Shaping a minibinder against a bacterial CRISPR-associated protein

How can a small helical protein grip a surface where oily and charged groups sit side by side? This site on a bacterial CRISPR-associated protein mixes an aromatic ring, acidic side chains and accessible backbone. Covering the nonpolar parts pays, but any polar group stripped of water needs a new partner.

Target sequence: MVRQVYSEMERCHSNKNTTWFVTRHAGAQEWAFDEGLKVDQVVDHLDTDEVKKGDIVIGSLPVNMVASLNEKGVRYFHLILQIPREMRGKHLSADRMRSFGARIEEYVVVKRTKKIVDNDINENFAR

Starting binder, 93 residues: SSEEEIEEIAREYEERLRELIEGGETEEALKRAAIIFMILLFFIEGVPKEVVSEIKDLIYEGRYGEAIERARELAEKYPAFRKAYERLIRVLQ

Folding the sequences together gives this model.
């Protein structure tokens, strides 16, 4: 499954399209090299105005940003990583990232604009 | 500080580089060192993204010695990187 995802990313990669890796983790860049991911740009903050149709974004972005990227024809791959509480804020090597389950999965997020009934709003947003 | 965080990362990678050298994996050690230098430079304030990207491209092309030479030049220019660079390059010498 992981290799299939990487193969799909490689097939989509081209000179015209940019693969963005949005991360602040030093180990994430090392991990990407070890997994064979070809990344064109590494940024700690994504300027969505610079991301074009056909681009690929890898990261841990808010769902609303993912939806906006998907709407403009950008593929999004989420970096899944379960960091133990005692390791938060610390540098993670590629080996530690692998031990914490590091992987990427493609997601499509769709913003819903359907009419919301009153009782659903009260139950969902009053909490 | 950020300089202490860079040094902590450099110490961790130093151990990994030493293991590769002691195991006779010289080419892999050069590759790993080039990757590490690129990563550390990403965290150095003031280093242009273009410079980091140039090193990345050299690594993708297997031109690890050239990537390391570029890192040496940057160590002369960026004091925050210099200590970490010197720590790591010593393992390769």
């Amino acid at each position: 499954m992981v290799r299939q995802v990487y193969s799909e990313m490689e097939r989509c990669h081209s000179n015209k399209n940019t693969t963005w890796f949005v991360t602040r983790h030093a180990g994430a860049q090392e991990w990407a090299f070890d997994e064979g991911l070809k990344v064109d740009q590494v940024v700690d903050h994504l300027d969505t105005d610079e991301v074009k149709k056909g681009d690929i974004v890898i990261g841990s972005l808010p769902v609303n940003m993912v939806a906006s990227l998907n709407e403009k024809g950008v593929r999004y791959f989420h970096l899944i990583l379960q960091i133990p509480r005692e390791m938060r804020g610390k540098h993670l090597s590629a080996d530690r990232m692998r031990s914490f389950g590091a992987r990427i999965e493609e997601y499509v997020v769709v913003k819903r604009t359907k009419k919301i009934v009153d009782n659903d709003i009260n139950e969902n947003f009053a909490r | 500080s950020s300089e202490e965080e860079i040094e902590e990362i450099a110490r961790e990678y130093e151990e990994r580089l030493r293991e590769l050298i002691e195991g006779g994996e010289t080419e892999e050690a050069l590759k790993r060192a080039a990757i590490i230098f690129m990563i550390l430079l990403f965290f150095i304030e003031g280093v242009p993204k273009e410079v980091v990207s140039e090193i990345k491209d050299l690594i993708y092309e297997g031109r690890y010695g050239e990537a390391i030479e570029r890192a040496r030049e940057l160590a002369e220019k960026y004091p925050a990187f210099r200590k970490a660079y010197e720590r790591l390059i010593r393992v390769l010498q």

All structures here are computed, and every effect on binding is a judgment drawn from a prediction model's assessment of the interface, not a measurement. Each variant makes two binder mutations in the best design so far and is compared with that design.

Q: What do R16Y/S53R, in helices 1 and 3, do to the starting design?

A: Computed binding goes down. Binder R16 forms a salt bridge with target E30, whereas tyrosine only grazes target E30 and D95. The new R53 brushes target Q41, where serine had no steady contact. Losing the charge pair is the likely cost, and the starting design stays.

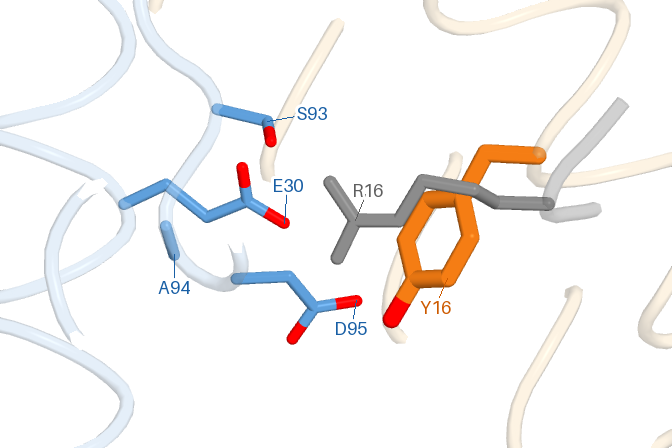
R16Y near target E30 and D95, with the old side chain gray, the new one orange and target residues blue. Only one of the repeated predictions is pictured each time, with dashes for its possible hydrogen bonds; the text goes by what most predictions agree on, which may be fewer bonds.

Q: How does Y13F/Y60R, replacing tyrosines in helices 1 and 3, fare?

A: Computed binding hardly moves, so neither mutation is kept. Binder F13 still rests on target E30 but loses tyrosine's hydrogen bond. R60, like Y60, lies against target F33, and its hydrogen bond shifts from the backbone of target V39 to that of L37. Binder K56 now bonds to the V39 backbone, which may compensate.

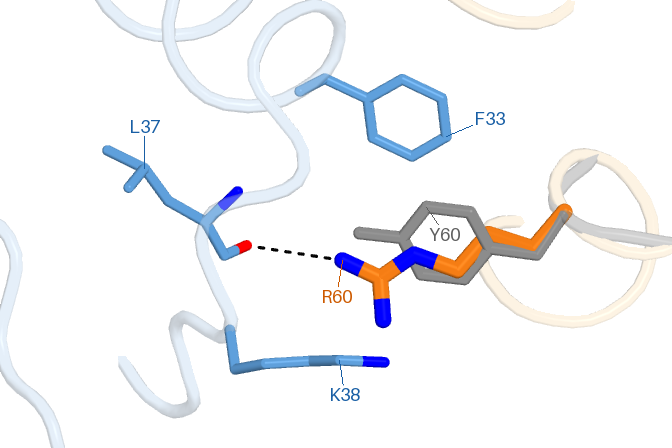
Y60R near target F33, L37 and K38, with the old binder laid onto the new pose.

Q: What about F42G/K56D, in helices 2 and 3?

A: The variant is far less likely to bind, by the model, which cannot place it reliably. Glycine removes the ring that covers target V42 and may loosen the helix. Aspartate puts a negative charge where lysine skims target F33, V39 and the acidic D40. Either could be responsible.

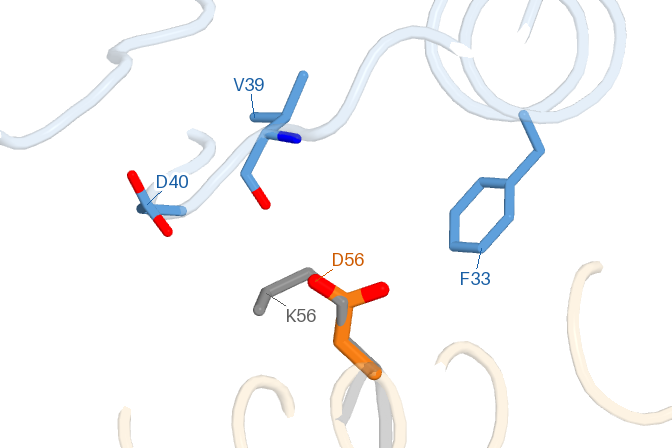
K56D near target F33, V39 and D40, with the variant laid onto the earlier design's pose.

Q: What happens when helix 3 takes K56L/Y60F?

A: Computed binding drops steeply, and the docking becomes uncertain. Phenylalanine keeps a ring for target F33 but lacks the hydroxyl with which Y60 can bond to the target V39 backbone. Leucine cannot supply that bond either, so this backbone may be left unpartnered.

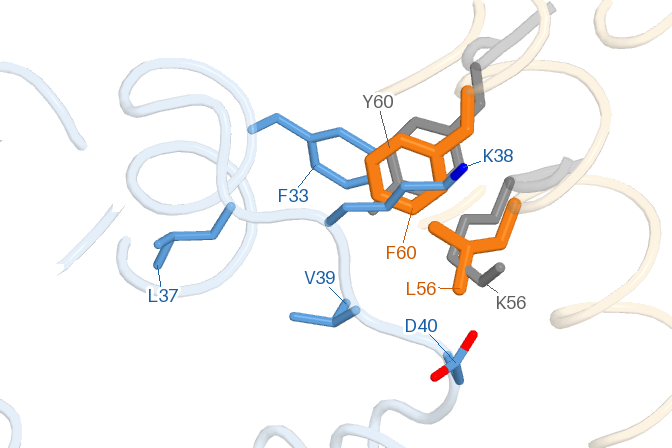
Y60F and K56L beside target F33 and L37 through D40.

Q: And I35M/I59K, in helices 2 and 3?

A: These are expected to reduce affinity greatly, with no dependable bound structure. Both binder isoleucines press on target F33. A flexible methionine and a charged lysine plausibly make a poorer seat for that ring.

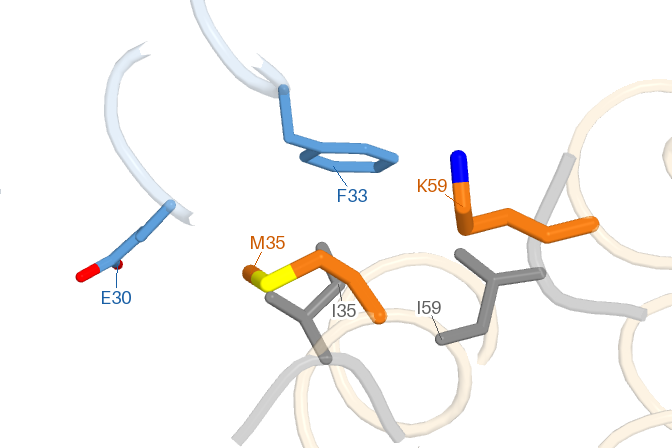
I35M and I59K beside target E30 and F33.

Q: What do methionines do in F43M/I59M?

A: Computed binding falls sharply, leaving the complex ill defined. Binder F43 lies against target R24 and A26, and I59 against target F33. Methionine is also nonpolar, so shape and rigidity may matter at one or both positions.

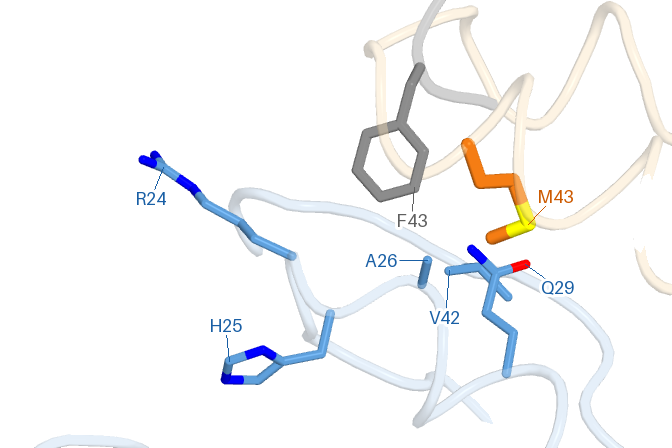
F43M near target R24, A26 and Q29, with the variant laid onto the earlier design's pose.

Q: How do the helix 2 neighbors F42H/F43L compare?

A: The variant is about as likely to bind, by the model, and is not kept. Binder H42 still covers target V42 and adds a hydrogen bond to its backbone. L43 just reaches target A26 and loses phenylalanine's contact with R24. A polar gain may offset a packing loss.

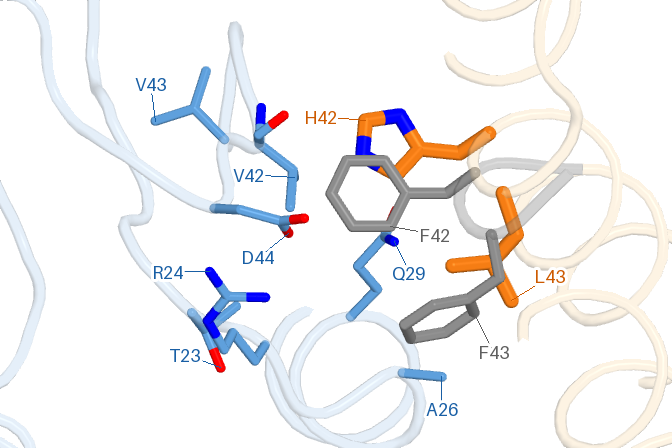
F42H and F43L near target R24, A26, Q29 and V42.

Q: What if leucine comes with a helix 3 mutation, as F43L/Y60M?

A: Computed binding goes down a long way, and no arrangement is convincing. Leucine offers target R24 and A26 less surface, while methionine gives up Y60's ring on target F33 and its bond to the V39 backbone. Leucine was tolerated beside H42, so suspicion falls on Y60M or the combination.

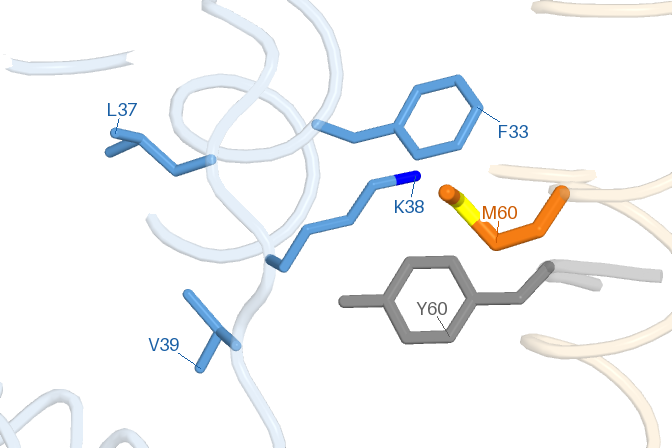
Y60M beside target F33, L37, K38 and V39.

Q: What comes of E12N/F42N, placing asparagines in helices 1 and 2?

A: They are expected to enhance affinity, and this becomes the best design so far. Binder N42 hydrogen bonds to target Q29, which phenylalanine cannot do. N12 rests on target H91, giving up glutamate's bonds to H91 and S93. Binder K56 gains a bond to the target V39 backbone, while binder I9 leaves H91. The amide pairing with Q29 may help, though neither mutation is isolated.

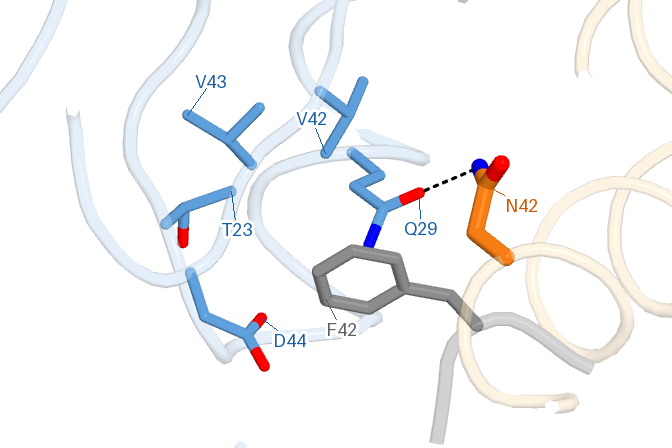
F42N near target Q29, V42 and V43.

Q: On this new base, what do E19K/K49R do?

A: Computed binding is essentially level, and neither is kept. Binder position 19, in helix 1, has no steady contact either way. In helix 3, R49 keeps lysine's packing on target Q41 and adds a hydrogen bond to it and a salt bridge with target E50. Binder Y60 gains a bond to the target L37 backbone, but K56 loses its bond to target V39, perhaps cancelling the gains.

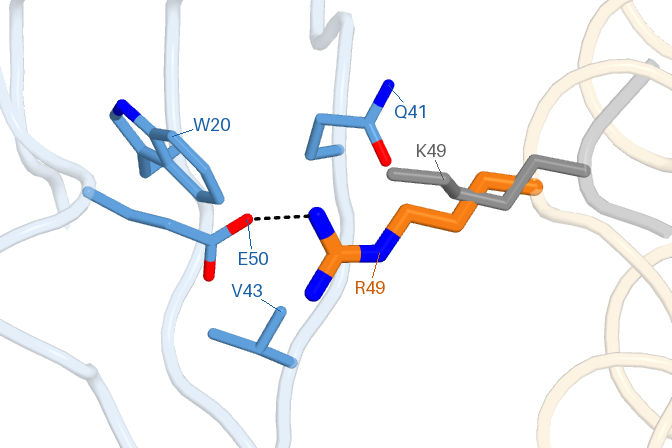
K49R near target W20, Q41, V43 and E50.

Q: How about F43L/K49M?

A: This variant is less likely to bind, by the model. L43 makes no lasting contact where phenylalanine met target R24 and A26, and M49 only grazes target Q41, which lysine packed against. Binder N42 also loses its bond to target Q29. New contact between binder I35 and target E30 apparently cannot make up for this.

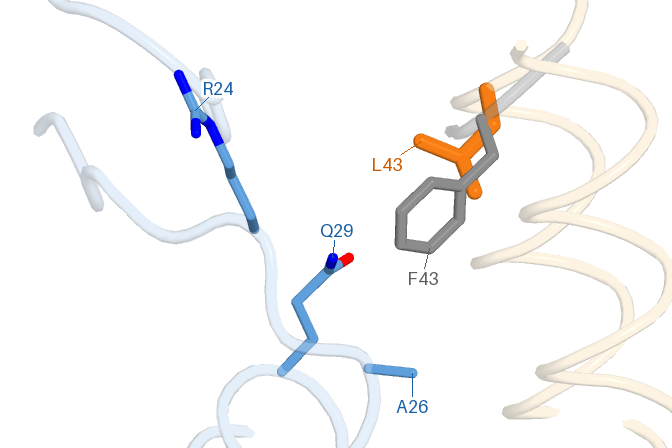
F43L beside target R24, A26 and Q29.

Q: What follows from K56F/I59F, two phenylalanines in helix 3?

A: Computed binding goes up, and both are carried forward. F56 trades lysine's bond to the target V39 backbone for packing on target F33 and V42, while F59 takes over isoleucine's contact with F33. Binder I35 also settles against target E30 and D34. Fuller nonpolar cover probably outweighs both the lost bond and the new closeness of binder E28 to the like-charged target D34.

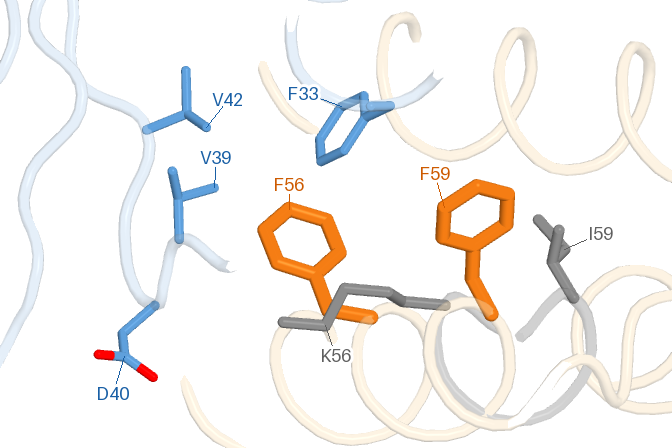
K56F and F59's mutation, I59F, beside target F33, V39, D40 and V42.

Q: Building on that, what do N42I/F56Y do?

A: They are expected to reduce affinity severely, and the model settles on no clear placement. Binder N42 touches target V42 and bonds to Q29, a bond isoleucine cannot make. Tyrosine adds a hydroxyl to the ring lying on target F33 and V42, where it may lack room or a partner.

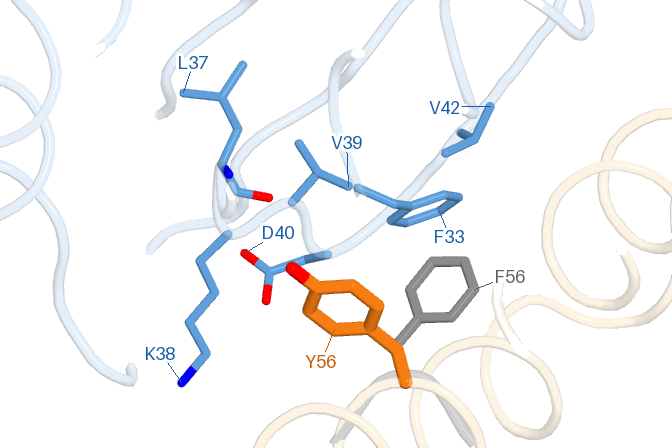
F56Y near target F33, V39 and V42, with the variant laid onto the earlier design's pose.

Q: Where does N12H/Y60F lead?

A: Computed binding plunges, with no trustworthy complex. Histidine enlarges the binder residue resting on target H91. By now binder Y60 lies along target F33, L37 and K38 and bonds to the backbones of L37 and V39, so losing its hydroxyl is a plausible cause.

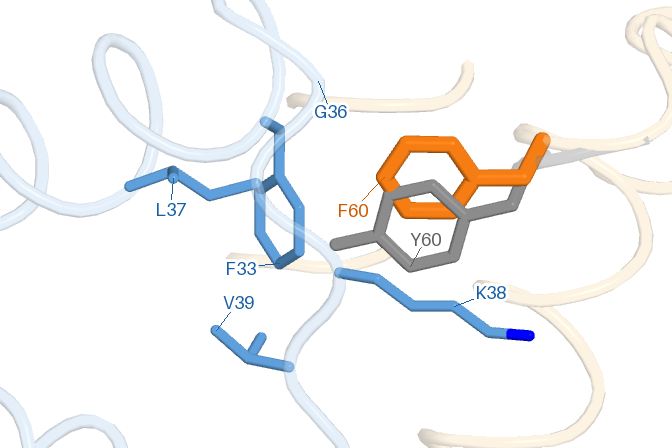
Y60F near target F33, L37 and V39, with the variant laid onto the earlier design's pose.

Q: What about K49R/R90K, in helices 3 and 5?

A: The variant is more likely to bind, by the model, and becomes the best design so far. Where lysine now only skims target Q41, R49 packs against it and forms a salt bridge with target E50. Binder position 90 has no steady contact before or after. Binder D57 nears the like-charged target D40, and binder I35 leaves target D34. The salt bridge is a tempting explanation, but it brought no net gain alongside E19K, so the surrounding residues may matter.

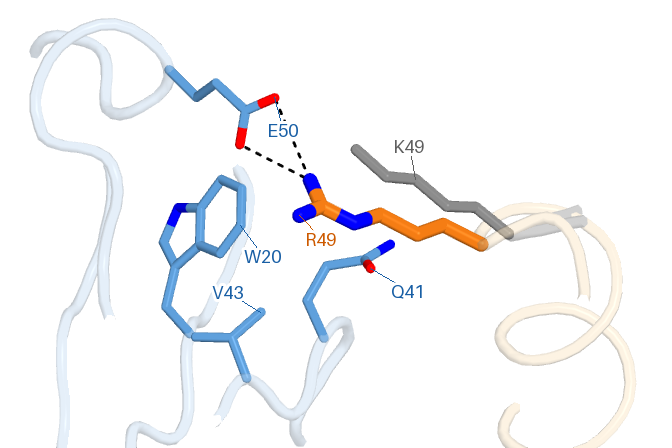
K49R beside target W20, Q41, V43 and E50.

Q: How does helix 2 respond to I35R/N42G?

A: Computed binding goes down drastically, and the binder's position is unresolved. Arginine might seem suited to the nearby target acids, but it replaces an isoleucine fitted against target E30 and F33. Glycine gives up the bond to target Q29 and the contact with V42. Their costs cannot be separated.

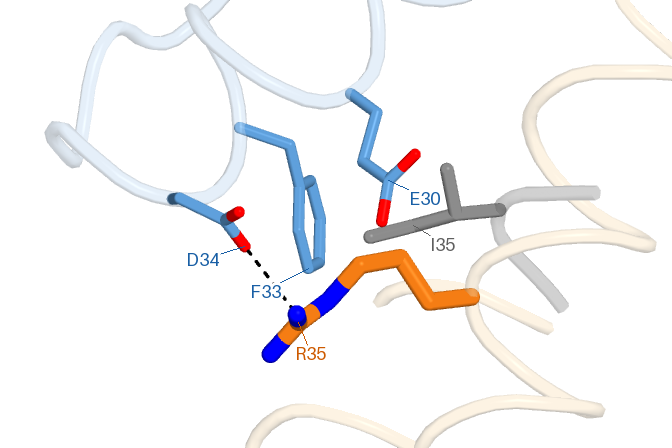
I35R beside target E30, F33 and D34.

Q: What do Y13R/I39V, in helices 1 and 2, bring?

A: They are expected to reduce affinity substantially. R13 forms a salt bridge with target E30 in place of tyrosine's hydrogen bond, but loses contact with target H91. The smaller V39 of the binder still touches target A26, Q29, E30 and F33. Binder R32 loses its bridge to E30, and binder R49 its packing on target Q41. The arginines may compete for E30, though these contacts do not fully explain so large a drop.

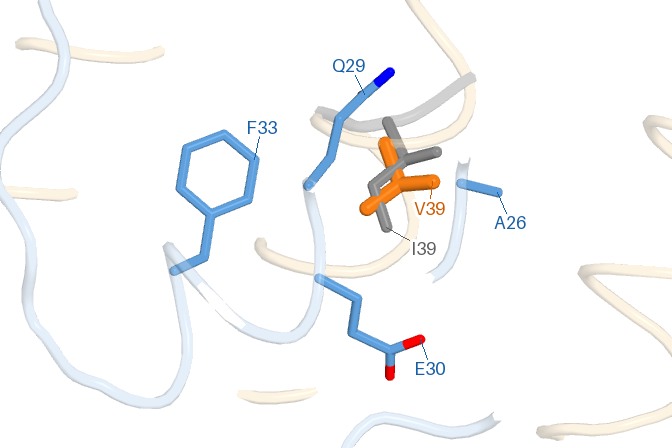
I39V beside target A26, Q29, E30 and F33.

Q: What happens with larger side chains in helix 2, I35Y/F43W?

A: This variant is much less likely to bind, by the model, and yields no reliable complex. Binder I35 sits against target E30 and F33, and F43 against target A26. Extra bulk at either spot could hold the surfaces apart.

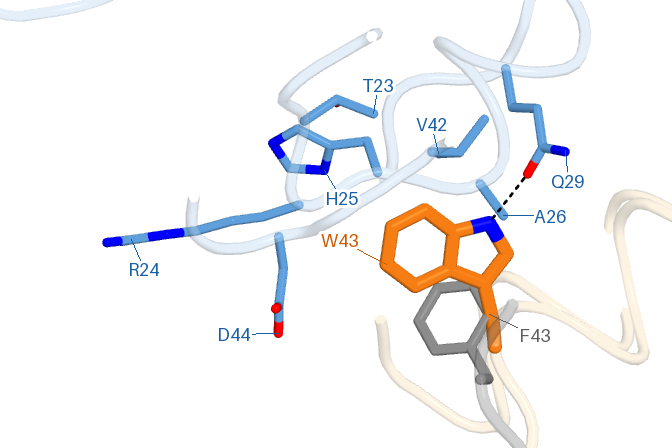
F43W near target R24, A26 and Q29.

Q: And R49T/Y60F, both in helix 3?

A: Computed binding falls heavily, with the docking again in doubt. Threonine cannot reproduce arginine's reach along target Q41 or its bridge to E50. Phenylalanine cannot keep the bonds to the target L37 and V39 backbones. Every variant containing Y60F fares badly, which implicates the hydroxyl, though it is never removed alone.

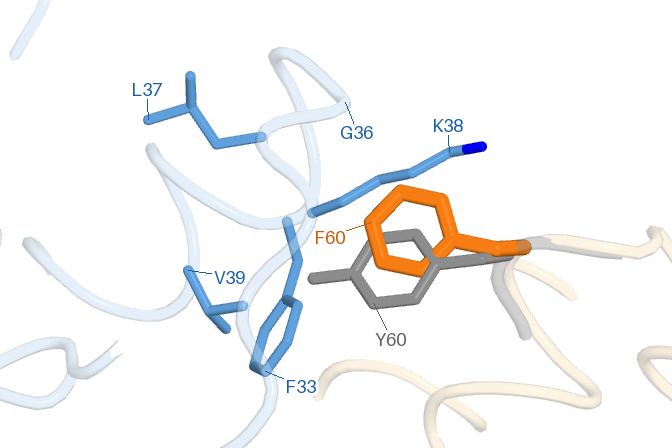
Y60F near target F33, L37 and V39, with the variant laid onto the earlier design's pose.

The best design overall carries E12N/F42N/K49R/K56F/I59F/R90K. Its interface is confidently predicted, and its computed binding is far above that of the start.

Final binder: SSEEEIEEIARNYEERLRELIEGGETEEALKRAAIIFMILLNFIEGVPREVVSEIFDLFYEGRYGEAIERARELAEKYPAFRKAYERLIKVLQ

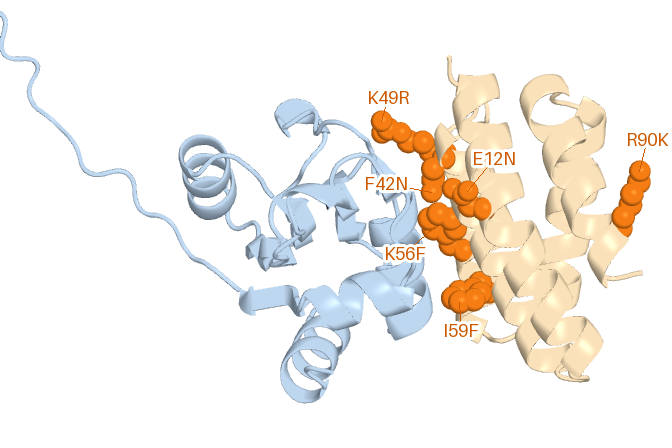
The whole final complex, with the target pale blue, the binder pale orange and side chains that differ from the start as orange spheres.

So what does this target want? The predictions favor a close nonpolar fit around target F33, supplied by binder I35, M38, I39, F56, F59 and Y60, with phenylalanine at binder position 43 against target A26. They also favor polar partners around that core. Binder position 60 appears to need a long side chain that can hydrogen bond to the target's L37 to V39 backbone, as tyrosine and arginine do. At binder position 42, asparagine bonds to target Q29 while touching V42. Binder Y13, R16 and R32 engage target E30, R32 also pairs with target D34, and binder R49 reaches target Q41 and E50.

The predictions disfavor variants that put charge or extra bulk at binder position 35, lysine or methionine at 59, glycine at 42, or a side chain unable to hydrogen bond at 60, and an added salt bridge is no guarantee of improvement. Because the mutations come in pairs, these preferences remain inferences about predicted binding.